# Varying a nanobody against a Vibrio head-tail connector protein

The target was a phage gp6-like head-tail connector protein from Vibrio.

Target sequence: MLDLVKVKNQCSIDDDITEHDQQLTLYLSAAKRAVENYLNRPVYWTQEEVPQDPELVPENAFVAREDTELAVLLLIGHWFAHREAVTENSVKTLPLGVSFLLDFDRDINL

Starting nanobody, numbered sequentially along the chain: QVQLQESGGGLVQAGGSLRLSCAASGSISSFFYMGWYRQAPGKQREFVAISTEKLIYYAGSVKGRFTISRDNAKNTVYLQMNSLEPEDTAVYYCNVADEDEAYWGQGTQVTVSA

Predicted starting complex, target first:
């Protein structure tokens, strides 16, 4: 499960250091969105997020796995190491190692 | 450029164990991760295990049976596979990747007989 504790661990920040919490929370949200866009499908980040009514679940929905979560963490670590400002536009380009994790699960429409 | 060489595959009876190794021929100190994927005949290549500096992940189907480890001095990652089942039969591929480069090995066959 993705949380701020895992994000801080990825960035080598002790749990009790809160100086970066706002920035890391923004990175987490942006990284999830970047991965969702790359996969080109609706993503549920936990099983608990999946609606119980199957009519409410999109046909191509994807429930994140451990490699999906790693892709998010790697992207956040990359941005944090480079102290980059994150916007909607800055999340359109993924490092190769990140996209490499995601490629098998992409929904590629013809 | 980095070359990856897997070893340790083979034929084993159900319930048995194997240890896979993946040695890199060049420096891998900047890679985001090293890991293992597998592909059974007629199936997609699937995630098995990945190790970063900070975290280790397993696919649910192998958790508790497989253990990934690494030796940073030798640029080598290992996969200890215990309690093997026929469904684990596949070609196992080592991989490494960073922001600019990603590499697969050539694969090593693991066959688990009933």
């Amino acid at each position: 499960m993705l949380d701020l504790v895992k994000v801080k661990n990825q960035c080598s920040i002790d749990d009790d250091i809160t100086e970066h919490d706002q920035q890391l929370t923004l990175y987490l949200s942006a990284a999830k969105r970047a991965v969702e866009n790359y996969l080109n499908r609706p993503v549920y980040w936990t099983q608990e997020e999946v609606p119980q009514d199957p009519e409410l679940v999109p046909e191509n929905a994807f429930v994140a796995r451990e490699d999906t979560e790693l892709a998010v963490l790697l992207l956040i670590g990359h941005w944090f190491a480079h102290r980059e400002a994150v916007t909607e536009n800055s999340v359109k380009t993924l490092p190769l190692g990140v996209s490499f994790l995601l490629d098998f699960d992409r929904d590629i429409n013809l | 450029q980095v070359q990856l060489q897997e070893s340790g595959g083979g034929l084993v009876q159900a319930g048995g164990s194997l240890r896979l190794s993946c040695a890199a021929s060049g420096s891998i100190s900047s890679f985001f991760y090293m890991g293992w994927y597998r592909q059974a005949p007629g199936k997609q290549r699937e995630f098995v295990a990945i190790s970063t500096e900070k975290l280790i992940y397993y696919a649910g189907s192998v958790k508790g049976r497989f253990t990934i480890s690494r030796d940073n001095a030798k640029n080598t990652v290992y996969l200890q596979m215990n309690s093997l089942e026929p469904e684990d039969t596949a070609v196992y591929y080592c991989n490494v990747a960073d922001e600019d480069e990603a590499y697969w090995g050539q694969g090593t066959q693991v066959t688990v007989s009933a």

All structures and binding outcomes described here were computed, not measured.

## 1. K54Q/L55G

In the binder's CDR2, K54 lay against target N9 and hydrogen-bonded to S12, while L55 only grazed N9 and L73. In silico, the K54Q/L55G variant's affinity improved over the starting design, and it became the parent sequence. The nanobody shifted, with Q54 hydrogen-bonding to target Q10 and the L74 backbone and resting against L74 and G77. G55 made no lasting contact. A neutral amide may suit this partly polar helical surface, but the two replacements' effects could not be separated.

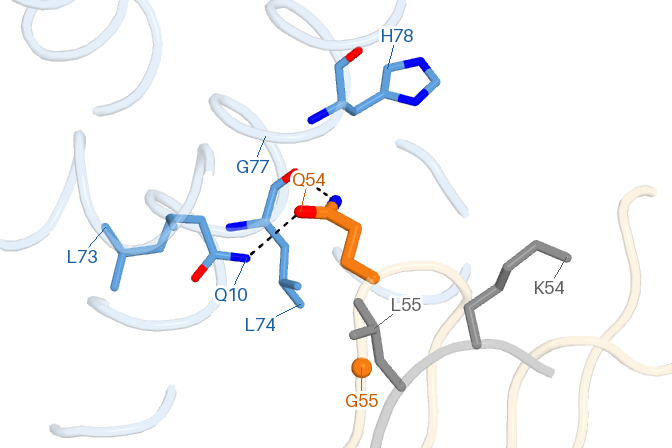
K54Q/L55G near target Q10, L74 and G77, with the old binder overlaid on the new pose, old side chains gray, new ones orange and target residues blue. These views use one predicted model apiece and draw its polar contacts as dashes; the text counts only contacts that most of the models share.

## 2. Y33H

Binder Y33, in CDR1, rested against target G97 and F100. With Y33H, engagement with the target was predicted to be preserved, and the parent sequence stayed. Histidine kept G97 but lost F100, suggesting that a smaller ring was enough in this pose.

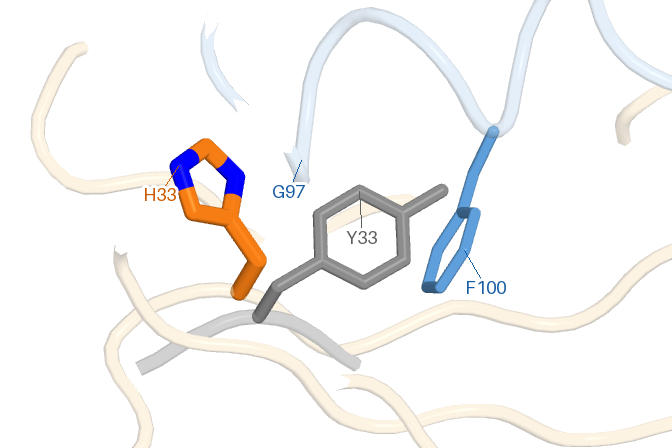
Y33H beside target G97 and F100.

## 3. V96R

Binder V96, in CDR3, had no persistent contact with the target. V96R likely made the nanobody a tighter binder than the parent sequence, and it was carried forward. Arginine made no persistent contact either, but the pose changed. Binder Y33 regained target L74 and a hydrogen bond to the G97 backbone, and took up L101 as binder F47 and I50 left it. Any benefit was presumably indirect, since contacts at position 96 did not explain it.

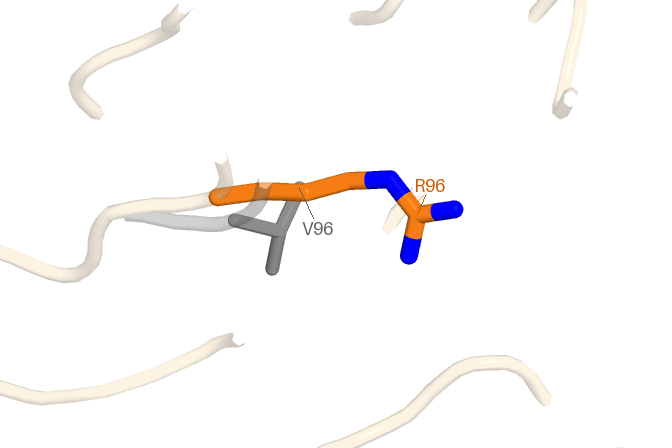
V96R, with the old binder overlaid on the new pose and no target residue near enough to show.

## 4. I50V

Binder I50, in CDR2, sat against target L70. Predicted binding went down with I50V, so isoleucine stayed. Valine only brushed L70, and binder F47 lost touch with target E66. Removing a methyl group probably left the side chain too short for snug hydrophobic packing.

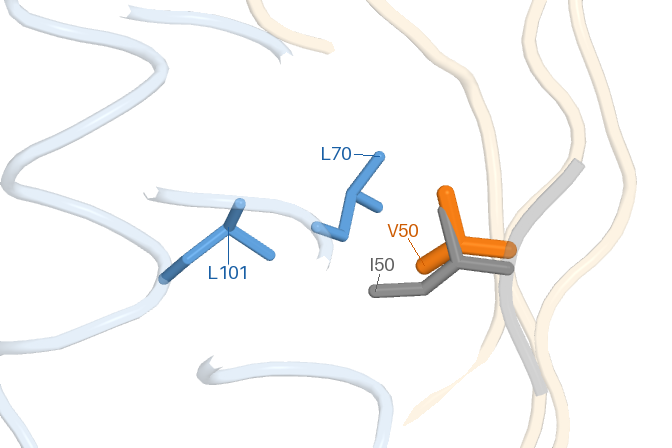
I50V near target L70 and L101.

## 5. Y57S

Binder Y57, also in CDR2, covered target E66, L70 and L73. When Y57S was put into the binder, computed affinity fell, and the variant was dropped. Serine made no stable contact, and target E66 lost both a hydrogen bond to the binder's Y58 backbone and a salt bridge to binder K63. So small a side chain probably left this helix face uncovered.

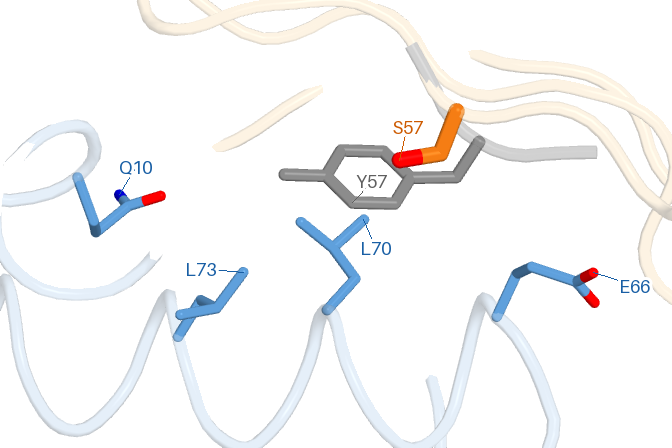
Y57S facing target Q10, E66, L70 and L73.

## 6. Y57V

Y57V replaced the same tyrosine, lying over target E66, L70 and L73. In silico, this variant's affinity was on par with the parent sequence, which was retained. Valine touched only E66, but the binder's K63 salt bridge survived, and binder E99 and A102 picked up target H78 and L96. These contacts may have offset the missing ring in this pose.

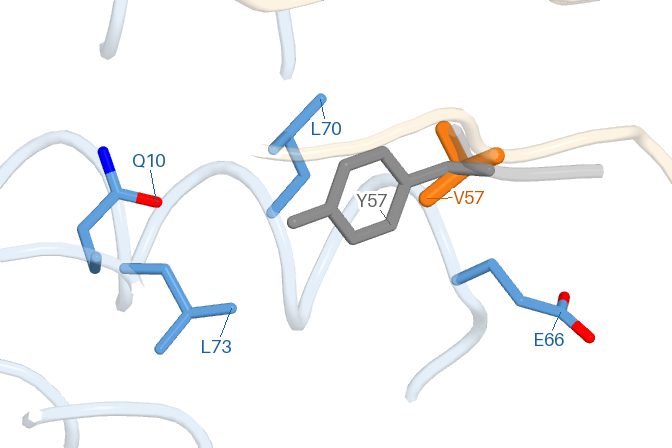
Y57V facing target Q10, E66, L70 and L73.

## 7. N95V

Binder N95, at the start of CDR3, leaned on target F100. With N95V, engagement was predicted to be enhanced, and this variant became the parent sequence. Valine also met F100, and its nonpolar surface was probably a better match for the ring than an amide that is costly to bury.

The pose shifted as well. In the binder's framework, Y37 left target F104 and hydrogen-bonded to D67, Q44 hydrogen-bonded to R65, and F47 reached L70. Binder Y33 now bonded to the backbone of target L96 instead of G97, and binder Y57 hydrogen-bonded to target Q10.

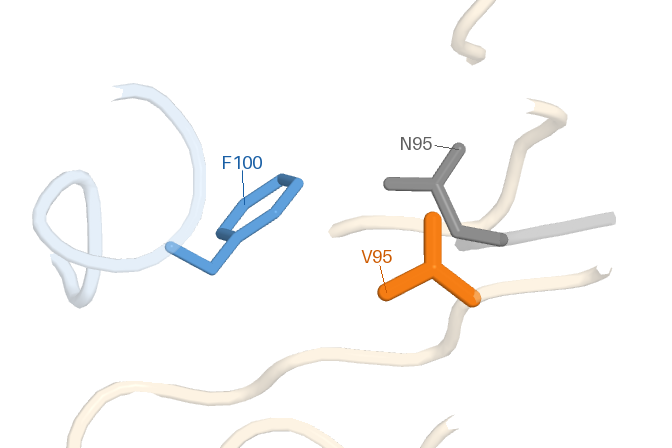
N95V beside target F100.

## 8. Y57N

Binder Y57 now lay across target Q10, L70 and L74, besides its hydrogen bond to Q10. Y57N likely made the nanobody a looser binder, and it was not kept. Asparagine touched only L70, and in the altered pose binder Q44 and F47 lost target R65 and L70. It apparently lacked the reach to cover the leucines and bond to Q10 at once.

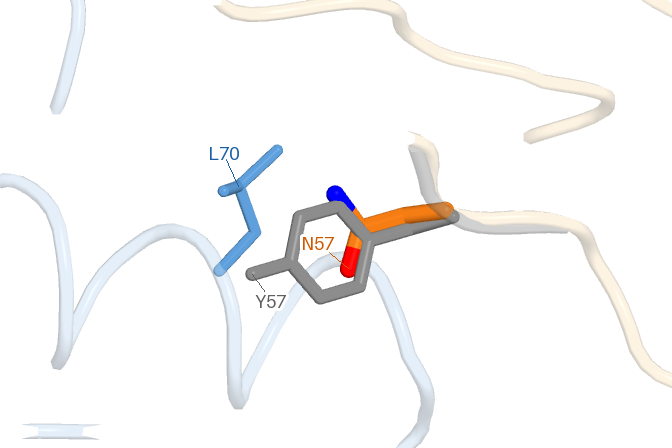
Y57N near target L70, with the old binder overlaid on the new pose.

## 9. Y33L

Binder Y33 nestled among target L74, L96, G97 and F100 and hydrogen-bonded to the L96 backbone. Predicted binding went down with Y33L, so tyrosine remained. Leucine contacted F100 and L101 but lost L74 and the L96–G97 loop. Histidine, tolerated in an earlier pose, had still reached that loop, so a ring with a polar edge may fit here better than an aliphatic side chain.

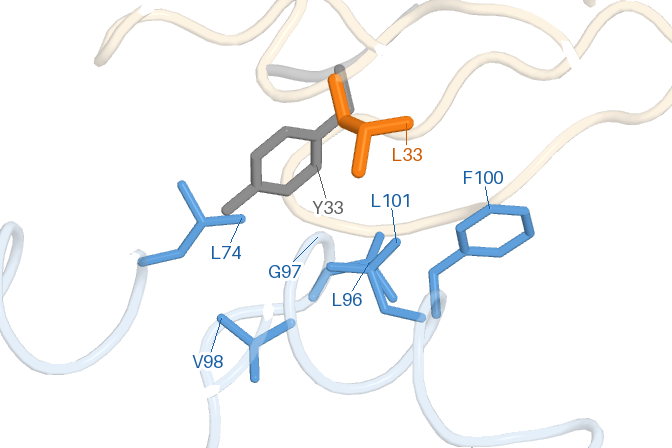
Y33L among target L74, L96, G97, F100 and L101.

## 10. Q54F/E99N

Binder Q54 hydrogen-bonded to target Q10 and the L74 backbone while touching L74 and G77, and binder E99, in CDR3, rested on target L96. When Q54F/E99N was introduced, computed affinity fell, and neither replacement was kept. F54 retained only G77, and N99 merely skimmed target P95, L96 and G97. Phenylalanine cannot make glutamine's side-chain hydrogen bonds, a plausible cost, though either replacement could have been responsible.

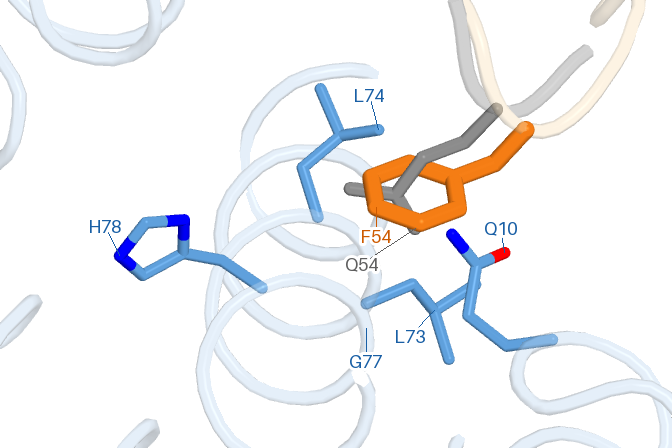
Q54F near target Q10, L74 and G77.

## 11. Y33L/I50M

Binder Y33 spanned target L74, F100 and the L96–G97 loop, while binder I50 now touched F100. In silico, the Y33L/I50M variant's affinity declined relative to the parent sequence, and it was set aside. L33 contacted L74 and F100 but again missed the loop, while M50 reached L70 as well as F100. The framework hydrogen bonds to target D67 and R65 disappeared. Y33L had been unfavorable alone, so methionine did not rescue it, and methionine's own effect remained unknown.

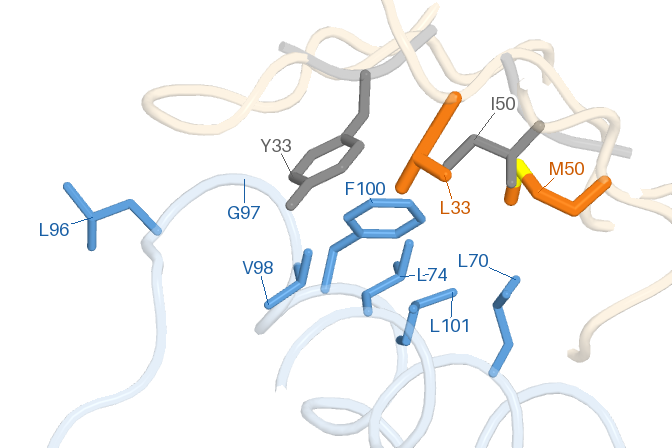
Y33L/I50M near target L70, L74, L96, G97 and F100.

## 12. E99D

Binder E99 lay against target L96. With E99D, engagement was predicted to be preserved, and the parent sequence was left unchanged. Aspartate kept both the contact and the charge, suggesting that the exact length of this side chain mattered little.

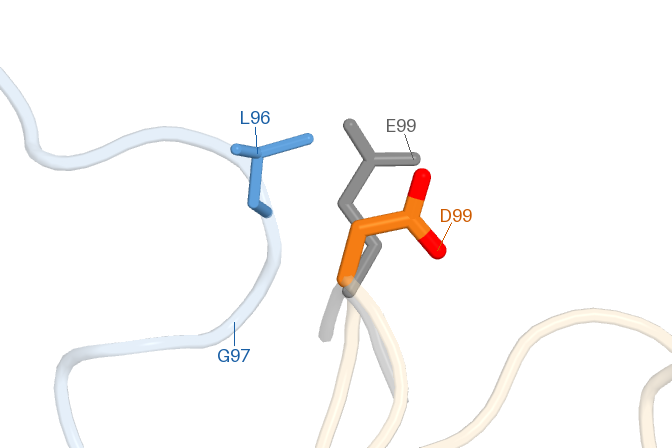
E99D beside target L96 and G97.

## 13. Q54D

Binder Q54 bridged target Q10 and the L74 backbone, with G77 alongside. Q54D likely made the nanobody a looser binder, and it was discarded. Aspartate held no consistent contact. It is shorter than glutamine and, when charged, cannot donate a side-chain hydrogen bond, either of which could explain the loss.

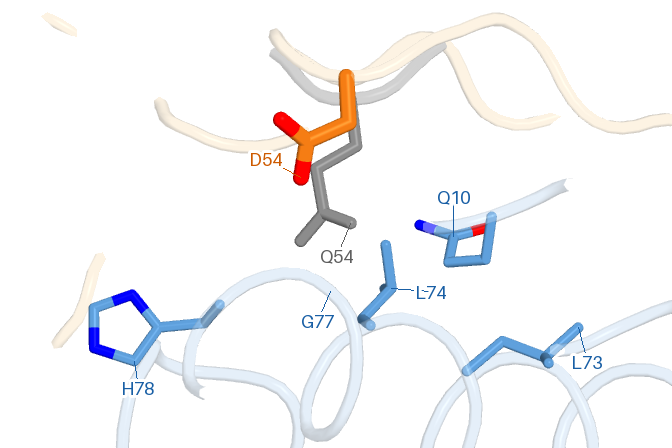
Q54D near target Q10, L74 and G77.

## 14. Q54N

Q54N shortened the same binder glutamine, which linked target Q10 and L74, while keeping its amide. Predicted binding went down, and glutamine stayed. Asparagine hydrogen-bonded to target N9 and Q10 but lost L74 and G77, and the shifted pose gave up the framework bonds to D67 and R65. An amide alone was apparently insufficient without the length to reach both Q10 and L74.

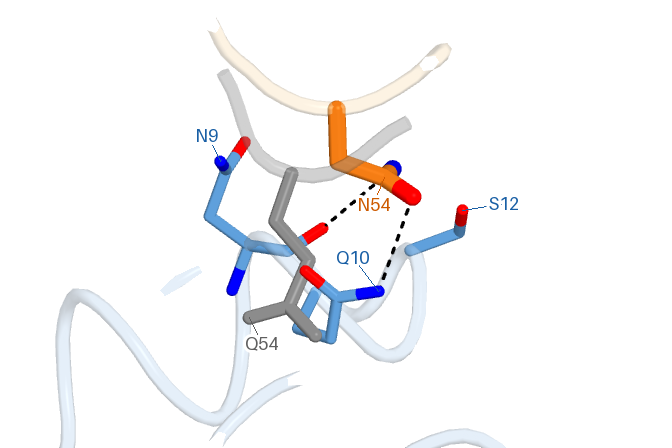
Q54N near target N9, Q10 and S12, with the old binder overlaid on the new pose.

## 15. Y57T/E99I

Binder Y57 engaged target Q10, L70 and L74, and binder E99 touched target L96. When Y57T/E99I was put into the binder, computed affinity fell, so the parent sequence stood. T57 contacted only target E66, whereas I99 met H78 and P95 and formed backbone hydrogen bonds with L96 and G97. The pose moved, and the framework bonds to D67 and R65 were lost. Losing tyrosine may have outweighed the new loop contacts, but neither replacement was tried alone.

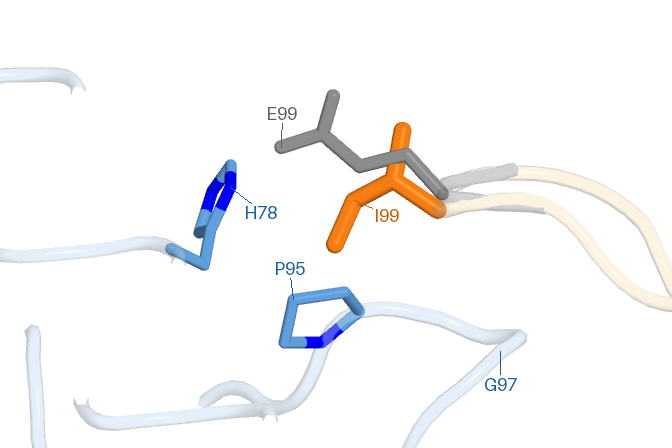
E99I near target H78, P95 and G97, with the old binder overlaid on the new pose.

## 16. Y57L

Y57L placed an aliphatic side chain where the binder's tyrosine covered target L70 and L74 and bonded to Q10. In silico, affinity declined sharply relative to the parent sequence, and the variant was rejected. Leucine kept only L70, the nanobody shifted, and binder Q44, F47 and I50 lost target R65, L70 and F100, respectively. Valine had been tolerated before N95V, so tyrosine's reach and hydroxyl probably mattered more in the later pose. The contacts did not explain why leucine fared so much worse than asparagine.

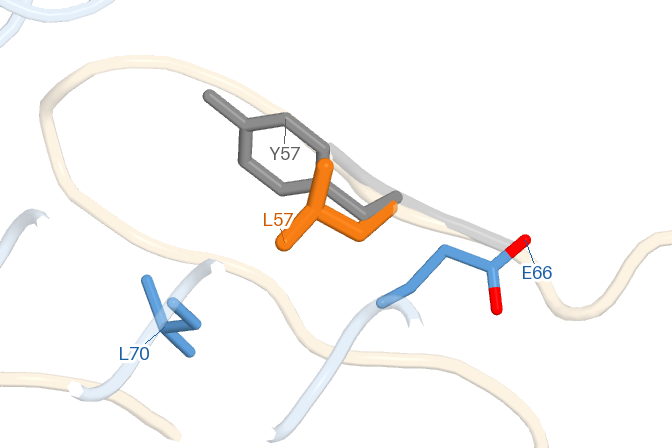
Y57L near target E66 and L70, with the old binder overlaid on the new pose.

## 17. A97Y

Binder A97, in CDR3, sat against target F100. With A97Y, engagement was predicted to be impaired, and alanine was retained. Tyrosine kept F100 and added target L96 and G97, so lost contacts were not the explanation. The large ring may have crowded a loop already engaged by binder Y33.

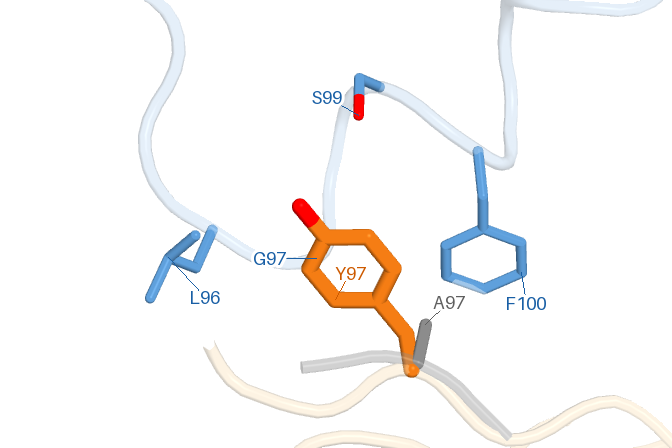
A97Y beside target L96, G97 and F100.

## 18. A102I

Binder A102, late in CDR3, also touched target F100. A102I likely made the nanobody a looser binder, and it was not adopted. Isoleucine still met F100, and binder Y37 gained contact with it too. The contacts gave no clear reason, although a branched side chain may fit poorly here.

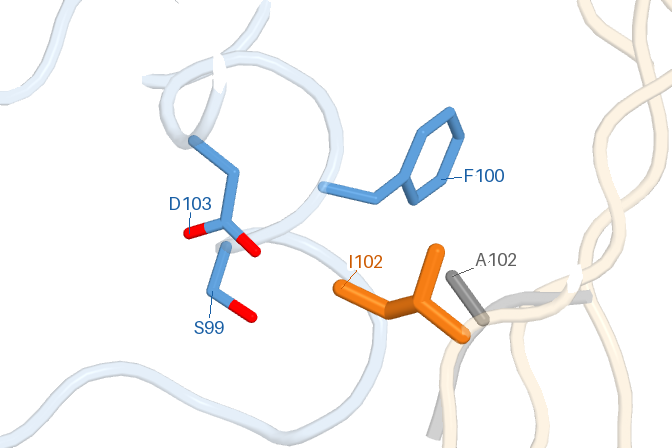
A102I beside target S99, F100 and D103.

## The final design

The best design was variant 7, carrying K54Q/L55G/N95V/V96R. It was predicted to bind far better than the starting nanobody, with a confidently modelled interface.

Final sequence: QVQLQESGGGLVQAGGSLRLSCAASGSISSFFYMGWYRQAPGKQREFVAISTEQGIYYAGSVKGRFTISRDNAKNTVYLQMNSLEPEDTAVYYCVRADEDEAYWGQGTQVTVSA

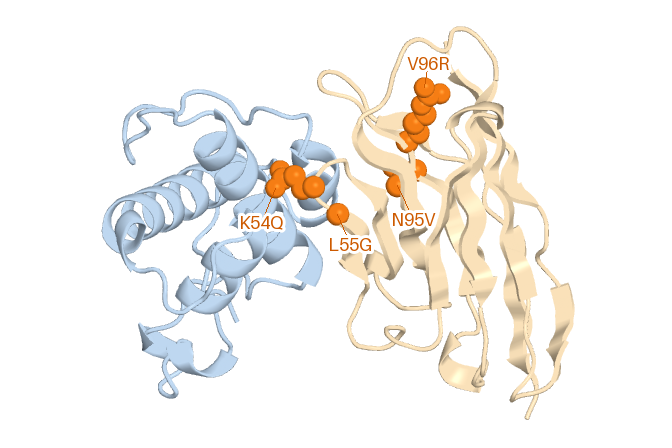
The final complex, with the target pale blue, the binder pale orange and side chains that differ from the start as orange spheres.

## What this target wants from a binder

The predictions favored a close nonpolar fit around target F100, supplied by binder Y33, I50, V95, A97 and A102. Valine was preferred to asparagine at binder position 95, and alanine to the bulkier residues tried at 97 and 102. At position 50, isoleucine did better than valine in an earlier pose, where it met target L70.

Around this core, the models favored long side chains that both pack and hydrogen-bond. Binder Q54 linked target Q10 to the L74 backbone, binder Y57 covered L70 and L74 while bonding to Q10, and binder Y33 reached the L96 backbone. The framework completed the interface, with Y37, Q44 and the G60 backbone bonding to target D67, R65 and E66, F47 against D67 and L70, and R45 and W104 against target F104.

Binder position 99 accepted either acidic residue. R96 was favored without steady target contact, and G55 was only assessed together with Q54. In the final pose, the predictions argued against shortening Q54, putting leucine at 33, enlarging A97 or A102 and, above all, replacing Y57 with leucine.